# Designing a minibinder for a DUF2147 domain-containing protein

The target is a DUF2147 domain-containing protein from Devosia sp.

Target sequence: MRRLQKTQIQLGWCSLWRWYLRIVFFALLTGSALADSNFFAPKVVGTWFTKSQSQVTIEPCEQGYCGVLTNVVIPQFLIDKYGDNVAAMEGNYIDALNKDPALRGRPVLGLQILVLNSDTEQNRLEGTIYNPEDGETYNGFMEMIDDNNIRLSGCILFNLICLGEDWVRVTPSTASR

Starting binder: MTYEEQLKRLKEALKKAEEEFKKNPDKKIEAYKEAYKILLDLLESDDSFSEKKKLLDELFEKYPDFLELIKKLQ

Computed backbone of the complex, before any changes:
Amino acid sequence: MRRLQKTQIQLGWCSLWRWYLRIVFFALLTGSALADSNFFAPKVVGTWFTKSQSQVTIEPCEQGYCGVLTNVVIPQFLIDKYGDNVAAMEGNYIDALNKDPALRGRPVLGLQILVLNSDTEQNRLEGTIYNPEDGETYNGFMEMIDDNNIRLSGCILFNLICLGEDWVRVTPSTASR
Amino acid sequence: MTYEEQLKRLKEALKKAEEEFKKNPDKKIEAYKEAYKILLDLLESDDSFSEKKKLLDELFEKYPDFLELIKKLQ
């Protein structure tokens, strides 16, 4: 008795409200999918000073978040090693250490060096880091220290050891550094 | 403690560990224990990735027995 009445009542009410539930459900799903970037991941968006005072700009991309070198300071060890050849390359710090000879002529400025996956642990993003200073790609991760400070870690020796470097957000007050 | 001070401590600990390991080849973990602790502190320091990697590569080339221990412990 209760089961048959419950079933007929639910079918009747479902018939009346099915149209509303479909519209609301689709709207909620599309809205939720668009806002799927949760926790602190959107806060990595922006421009960051590296330890060498280069700048990396992080923006959303298909893989999650991608970082591009938007200002470059030539590392001192490259200046020491190549001397006038590096300086004489006039605004052309190139990707000379890349493993692919076809890529070595490209400028370091504008390189995408960082790809972070948005669907990892809430307190960090995992991904890959390309370092033009040695031509190697590392597995790594980024951790949010606070709104203006992050730690980027690259892993070496088959991911046995990870080395962290703290980056500071570029703001209008720090941009002229 | 600065990165350079930690690196100096690590090099000194590795010299001692190498000598102790030569004396007692069966006690590798005990010989390198202090050096491993100093390395962990150095890995957590806020320094350039490229500088840390360069120095570690040079250190591991000089102390291959320490590198082999790290591979086992990780």

All structures and changes in binding described here are computed predictions, and none has been checked by experiment.

## Helix 3 and its flanking regions

Q: In trial 1, what happens with F49->D in the binder's helix 3 and Q74->R at its C-terminus?

A: Computed binding goes down sharply. F49 normally rests against target Y138, G154, I156 and L163, with a backbone hydrogen bond to target E165, while Q74 touches target L160. The variant has no reliable pose. Putting charges against nonpolar surface is probably costly, though either mutation could be responsible.

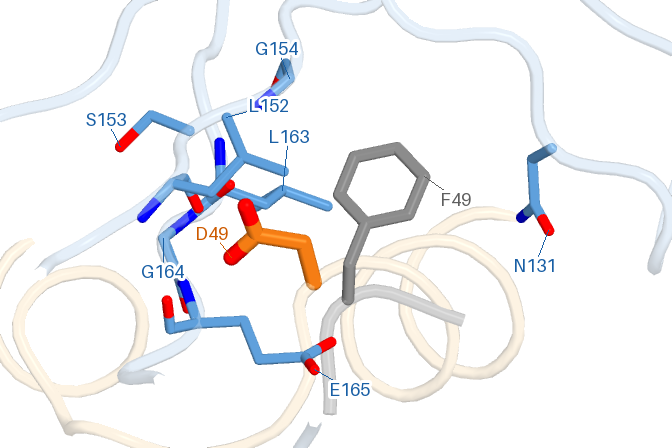
F49->D overlaid on the earlier pose near target G154, L163 and E165, with the old side chain gray, the new one orange and target residues blue. The close-ups each come from a single predicted structure, whose polar contacts are dashed; the description keeps to bonds found in a majority of the models.

Q: Trial 2 pairs D46->R, in the loop before helix 3, with L56->F within that helix. What follows?

A: Predicted affinity decreases. D46 forms a salt bridge with target K51 and a hydrogen bond to the backbone of target D166, and L56 meets target L163. The variant cannot be placed with confidence. Arginine may repel the target's lysine, or phenylalanine may crowd the interface.

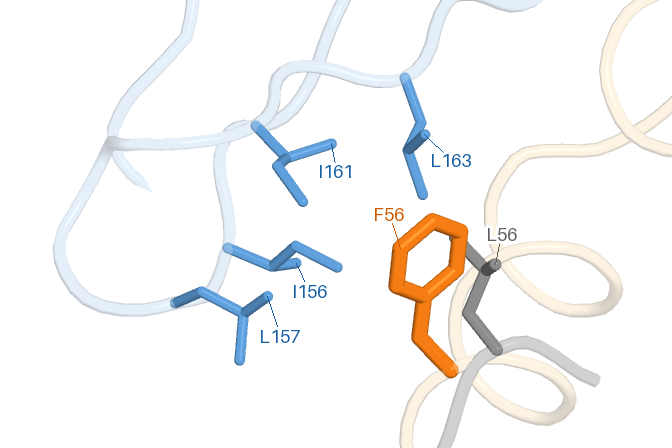
L56->F beside target I156, L157, I161 and L163.

Q: What does F49->L do by itself in trial 3?

A: It is predicted to weaken binding. No dependable pose emerges, although leucine is also hydrophobic. The patch around target Y138, G154 and L163 seems to need the broad, flat ring of phenylalanine.

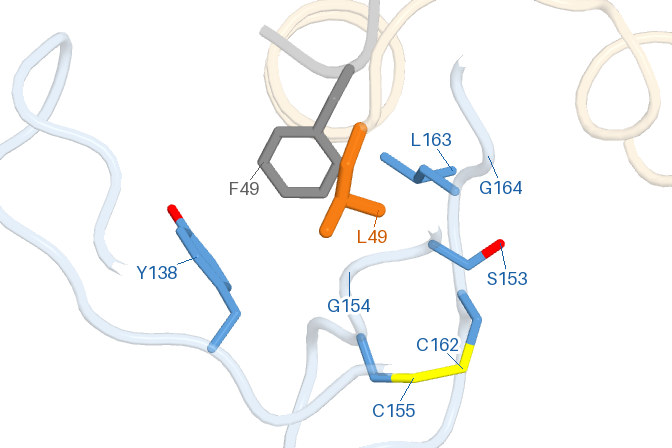
F49->L overlaid on the earlier pose near target Y138, G154 and L163.

## The N-terminus and the patch at target L157

Q: How does trial 4, M1->Q at the binder's N-terminus, turn out?

A: Computed binding is essentially unchanged. Neither residue makes lasting contact with the target, which probably explains the indifference. The starting binder remains the best design so far.

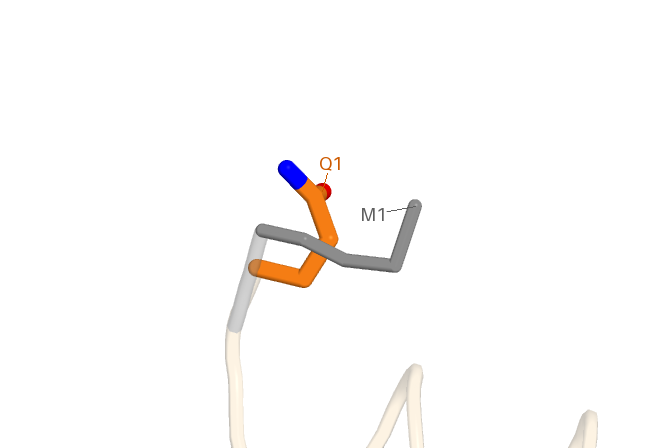
M1->Q, with no target residue near enough to draw.

Q: Trial 5 combines F60->W in helix 3 with L67->V in helix 4. What is the effect?

A: The pair is expected to hurt. F60 covers target L157 and I161, and L67 also leans on target L157. The variant's placement is uncertain. Enlarging one side chain while shortening the other may spoil their shared fit.

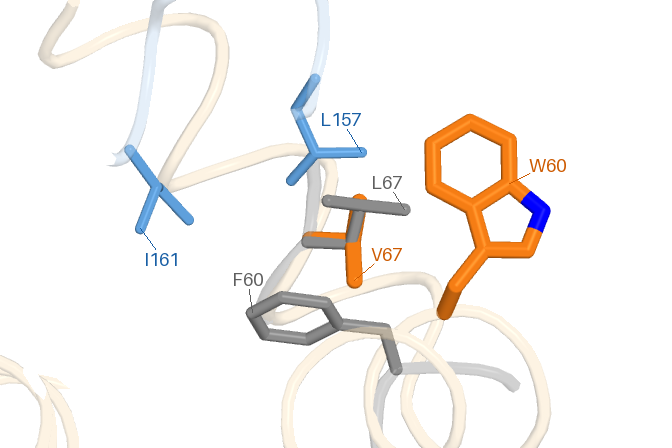
F60->W and L67->V overlaid on the earlier pose beside target L157 and I161.

## Around the loop between helices 2 and 3

Q: What comes of S45->D in the loop and K53->W in helix 3, in trial 6?

A: The result is a large predicted loss. The backbone of S45 hydrogen-bonds to target R151, and K53 lies along target Y138 and I156. The variant yields no trustworthy pose. Tryptophan may be too bulky to replace a slender lysine, but the aspartate could also disturb the loop.

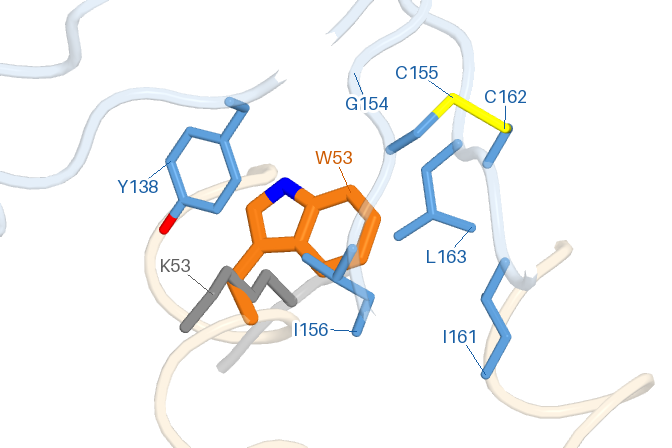
K53->W among target Y138, I156 and L163.

Q: Trial 7 reverses a loop charge with D47->K. How does binding respond?

A: Predicted affinity increases. Both residues only graze target K51, G164 and E165. Elsewhere, binder L43 leaves target I161, and binder E44 and S45 lose their backbone hydrogen bonds to target R151. These contacts do not explain the gain, though removing a negative charge near target E165 may contribute. The mutation is carried forward in the best design so far.

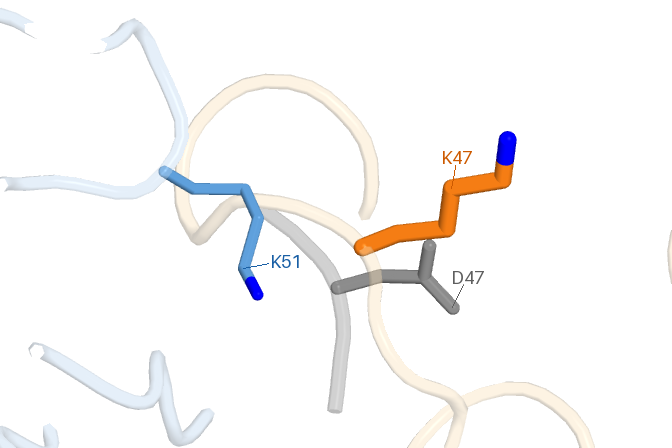
D47->K near target K51.

## The face of helix 3

Q: Where do K53->T and F60->K, both in helix 3, lead in trial 8?

A: Computed binding goes down steeply, and no convincing pose is found. Threonine may be too short to follow K53 along target Y138 and I156, while lysine brings a charge to where F60 meets target L157 and I161. Their effects cannot be separated.

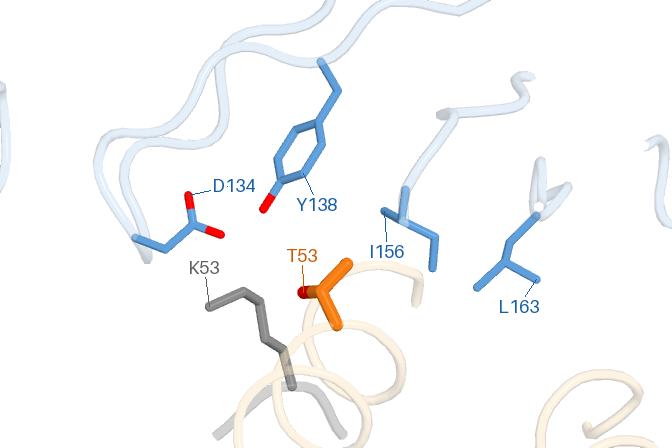
K53->T near target D134, Y138, I156 and L163.

Q: And F60->V alone, in trial 9?

A: This is a predicted loss. Valine still touches target L157 but no longer reaches target I161. Binder L56 picks up target I156, apparently without making up the difference. Position 60 seems to need enough size to span both residues.

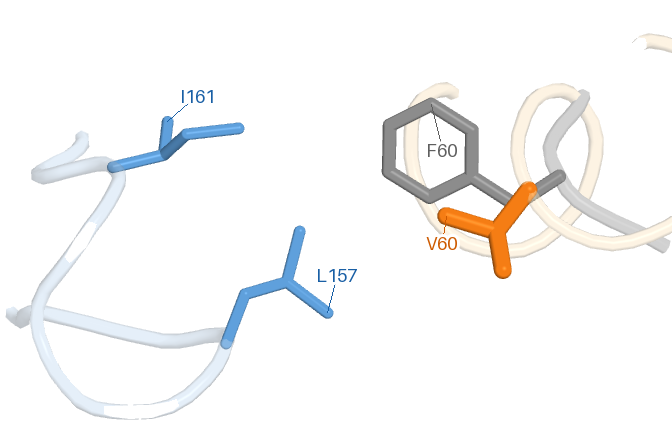
F60->V beside target L157 and I161.

Q: Trial 10 adds a hydroxyl to a helix 3 ring through F49->Y. What results?

A: Predicted affinity decreases greatly. F49 fits against target Y138, G154 and L163, whereas the tyrosine variant has no credible pose. The site may lack room or a partner for the hydroxyl. Together with the leucine result, this suggests a closely fitted nonpolar site.

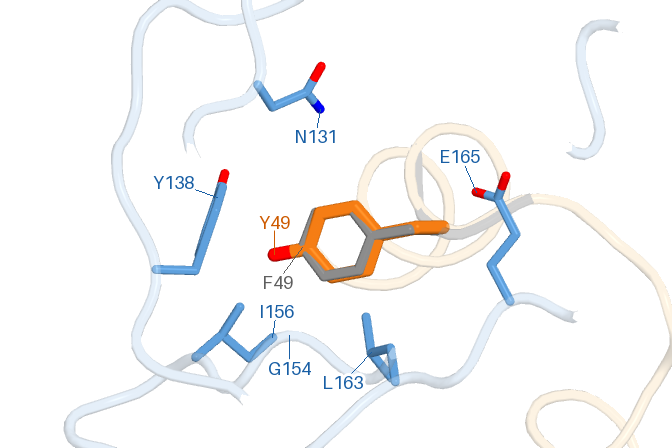
F49->Y overlaid on the earlier pose near target N131, Y138, G154 and L163.

## The binder's N-terminal end and its surroundings

Q: In trial 11, M1->Q is joined by L42->I in helix 2. What do they do?

A: Together they are expected to help. Neither position holds a steady target contact before or after, but the binder shifts. Its Q6 now hydrogen-bonds to the backbone of target N159 and touches target L160, and its L56 gains target I156. Meanwhile, binder L43 leaves target L163 and binder K53 leaves target Y138.

M1->Q made little difference earlier, so L42->I or the combination may be reseating the helices. Both mutations join D47->K in the best design so far.

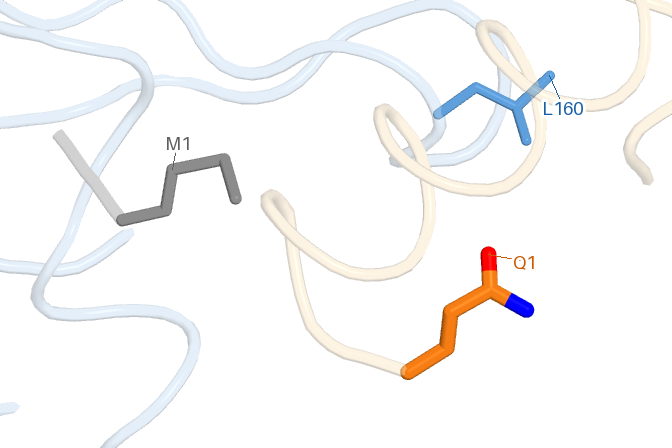
M1->Q near target L160, with the old binder overlaid on the new pose.

Q: What is the outcome of trial 12, with Y3->K in helix 1 and S48->D just before helix 3?

A: They are predicted to weaken binding substantially. In the current pose, Y3 rests on target I161 and C162 and hydrogen-bonds to the latter's backbone, while S48 touches target K51. The variant cannot be positioned reliably. Losing the ring may matter, and an aspartate near a target lysine evidently does not guarantee a predicted gain.

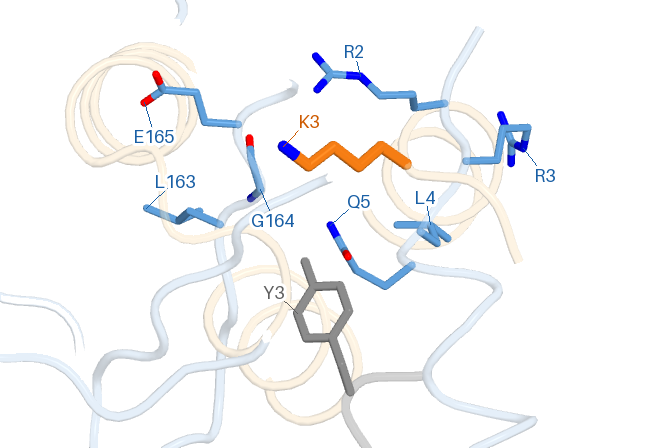
Y3->K overlaid on the earlier pose near target L163, G164 and E165.

Q: Trial 13 takes Y3->K with F60->V instead. How does that fare?

A: Computed binding goes down. The binder shifts, and K3 trades the tyrosine's contacts for a spot near target R151, where like charges probably repel. V60 has no lasting contact, and binder Q6 loses target N159 and L160. Since F60->V was a predicted loss alone, the lysine's share is unclear.

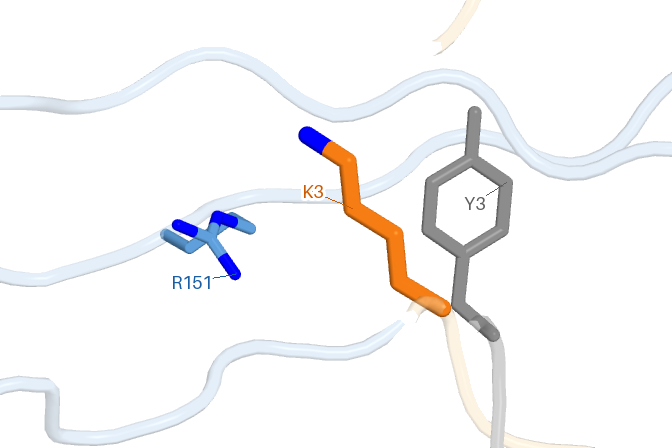
Y3->K near target R151, with the old binder overlaid on the new pose.

## Helices 1 and 3 and the loop at target K51

Q: Trial 14 returns to F49->Y, now in the shifted binder. What happens?

A: It gives a large predicted loss, as before. The phenylalanine still meets target Y138, G154 and L163, and the tyrosine version again lacks a dependable pose. The apparent intolerance of a hydroxyl holds in both backgrounds.

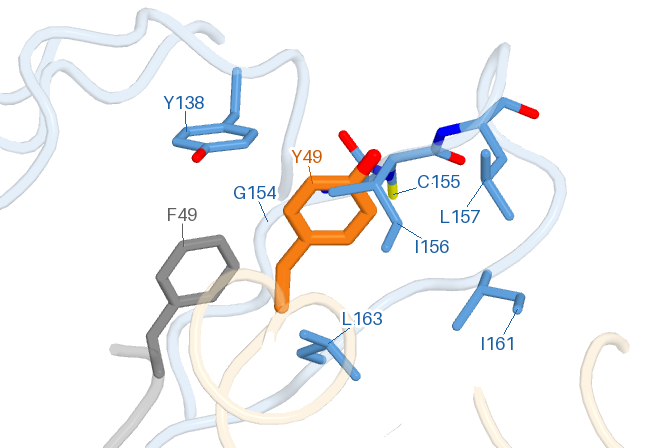
F49->Y overlaid on the earlier pose near target Y138, G154, I156 and L163.

Q: What does the loop mutation K47->P bring in trial 15?

A: It is expected to hurt badly. K47 only brushes target K51, G164 and E165, yet the proline variant has no clear placement. Proline restricts the backbone and removes its NH, which may distort the loop leading to binder F49. The positive charge is also lost.

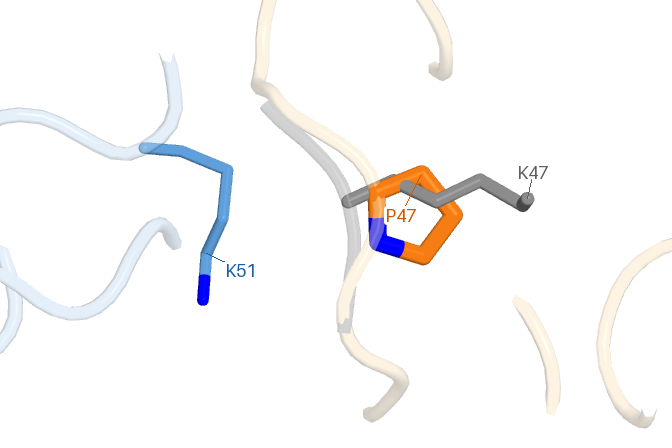
K47->P near target K51.

Q: Trial 16 makes L10->A in helix 1 and L55->M in helix 3. What is the result?

A: Computed binding goes up markedly. Neither position has a persistent target contact in either design, but the pose moves. Binder Q1 gains a backbone hydrogen bond to target R124. Binder Y3 gains one to target E143 and settles against target R151, while binder Q6 gives up target N159 and L160.

Repacking within the binder may let helix 1 lie better along the target's strands, though neither mutation can be credited alone. Both are kept in the best design so far.

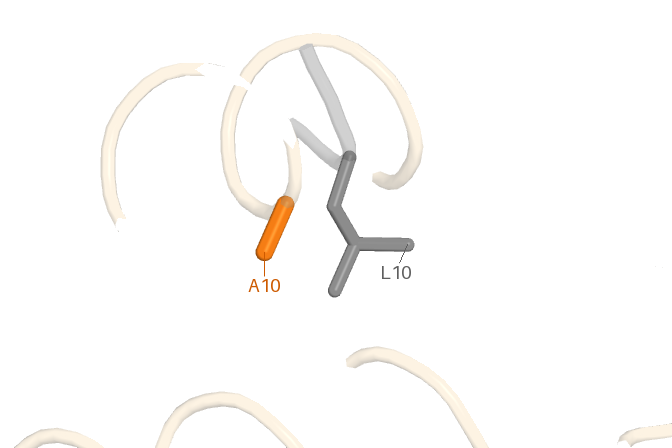
L10->A with the old binder overlaid on the new pose and no target residue near enough to draw.

Q: How do K47->N in the loop and F60->Q in helix 3 perform in trial 17?

A: Predicted affinity decreases sharply. N47 still skims target K51 and G164, but no longer target E165. Q60 keeps neither of the ring's contacts with target L157 and I161, and binder L56 also loses target I161. Weaker hydrophobic packing is a plausible cause, although the lost charge may contribute.

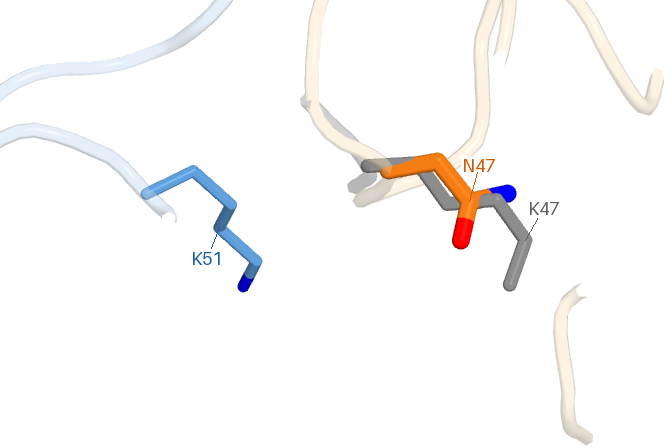
K47->N near target K51.

Q: In trial 18, what follows from Y3->I in helix 1 and L56->F in helix 3?

A: The predicted loss is large, and the binder adopts a different pose. Y3 had lain against target R151, L163 and G164, with hydrogen bonds to target E143 and G164, whereas I3 only grazes target I161 and C162. F56 keeps target I156 but exchanges target I161 and L163 for L157. Either change in shape could displace the binder.

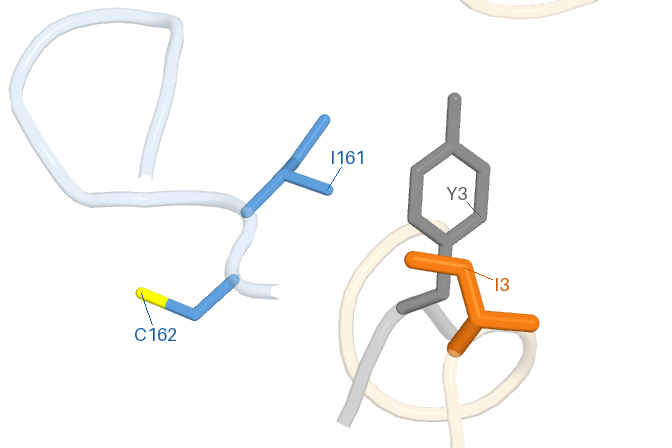
Y3->I near target I161 and C162, with the old binder overlaid on the new pose.

## What this target wants from a binder

The best design overall comes from trial 16 and carries M1->Q, L10->A, L42->I, D47->K and L55->M. Its interface is modelled with confidence, and its predicted binding is far stronger than that of the starting binder.

Final binder: QTYEEQLKRAKEALKKAEEEFKKNPDKKIEAYKEAYKILLDILESDKSFSEKKKMLDELFEKYPDFLELIKKLQ

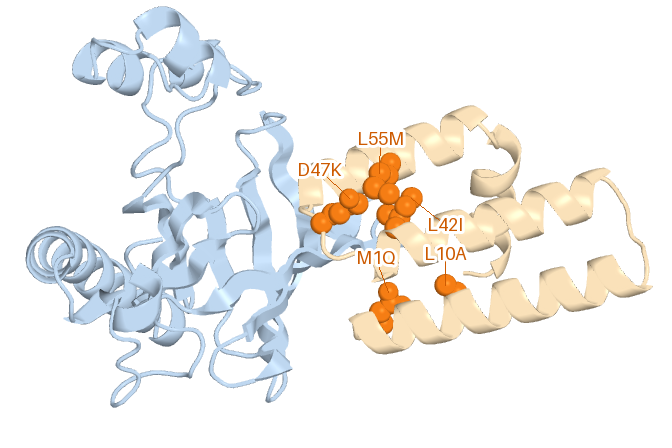
The final complex, with the target pale blue, the binder pale orange and side chains that differ from the start as orange spheres.

The predictions favor a hydrophobic face on helix 3. Single mutations support phenylalanine at binder position 49, against target Y138, G154 and L163, and a large nonpolar side chain such as phenylalanine at 60, across target L157 and I161. Binder L56 and the long side chains of K52 and K53 fill the space between, although 53 and 56 were changed only in pairs and 52 not at all.

Polar contacts border this face in the final model. Binder D46 pairs with target K51, binder S50 hydrogen-bonds to target N131 and E133, and binder E4 pairs with target R151. Binder Y3 supplies both an aromatic ring and hydrogen bonds. Lysine is preferred to aspartate at binder position 47.

The predictions argue against leucine or tyrosine at binder position 49, valine at 60 and proline at 47, and less directly against charged or polar replacements for the two phenylalanines. They favor keeping the central contacts intact and varying positions with little direct contact, where mutations may improve how the binder sits on the target.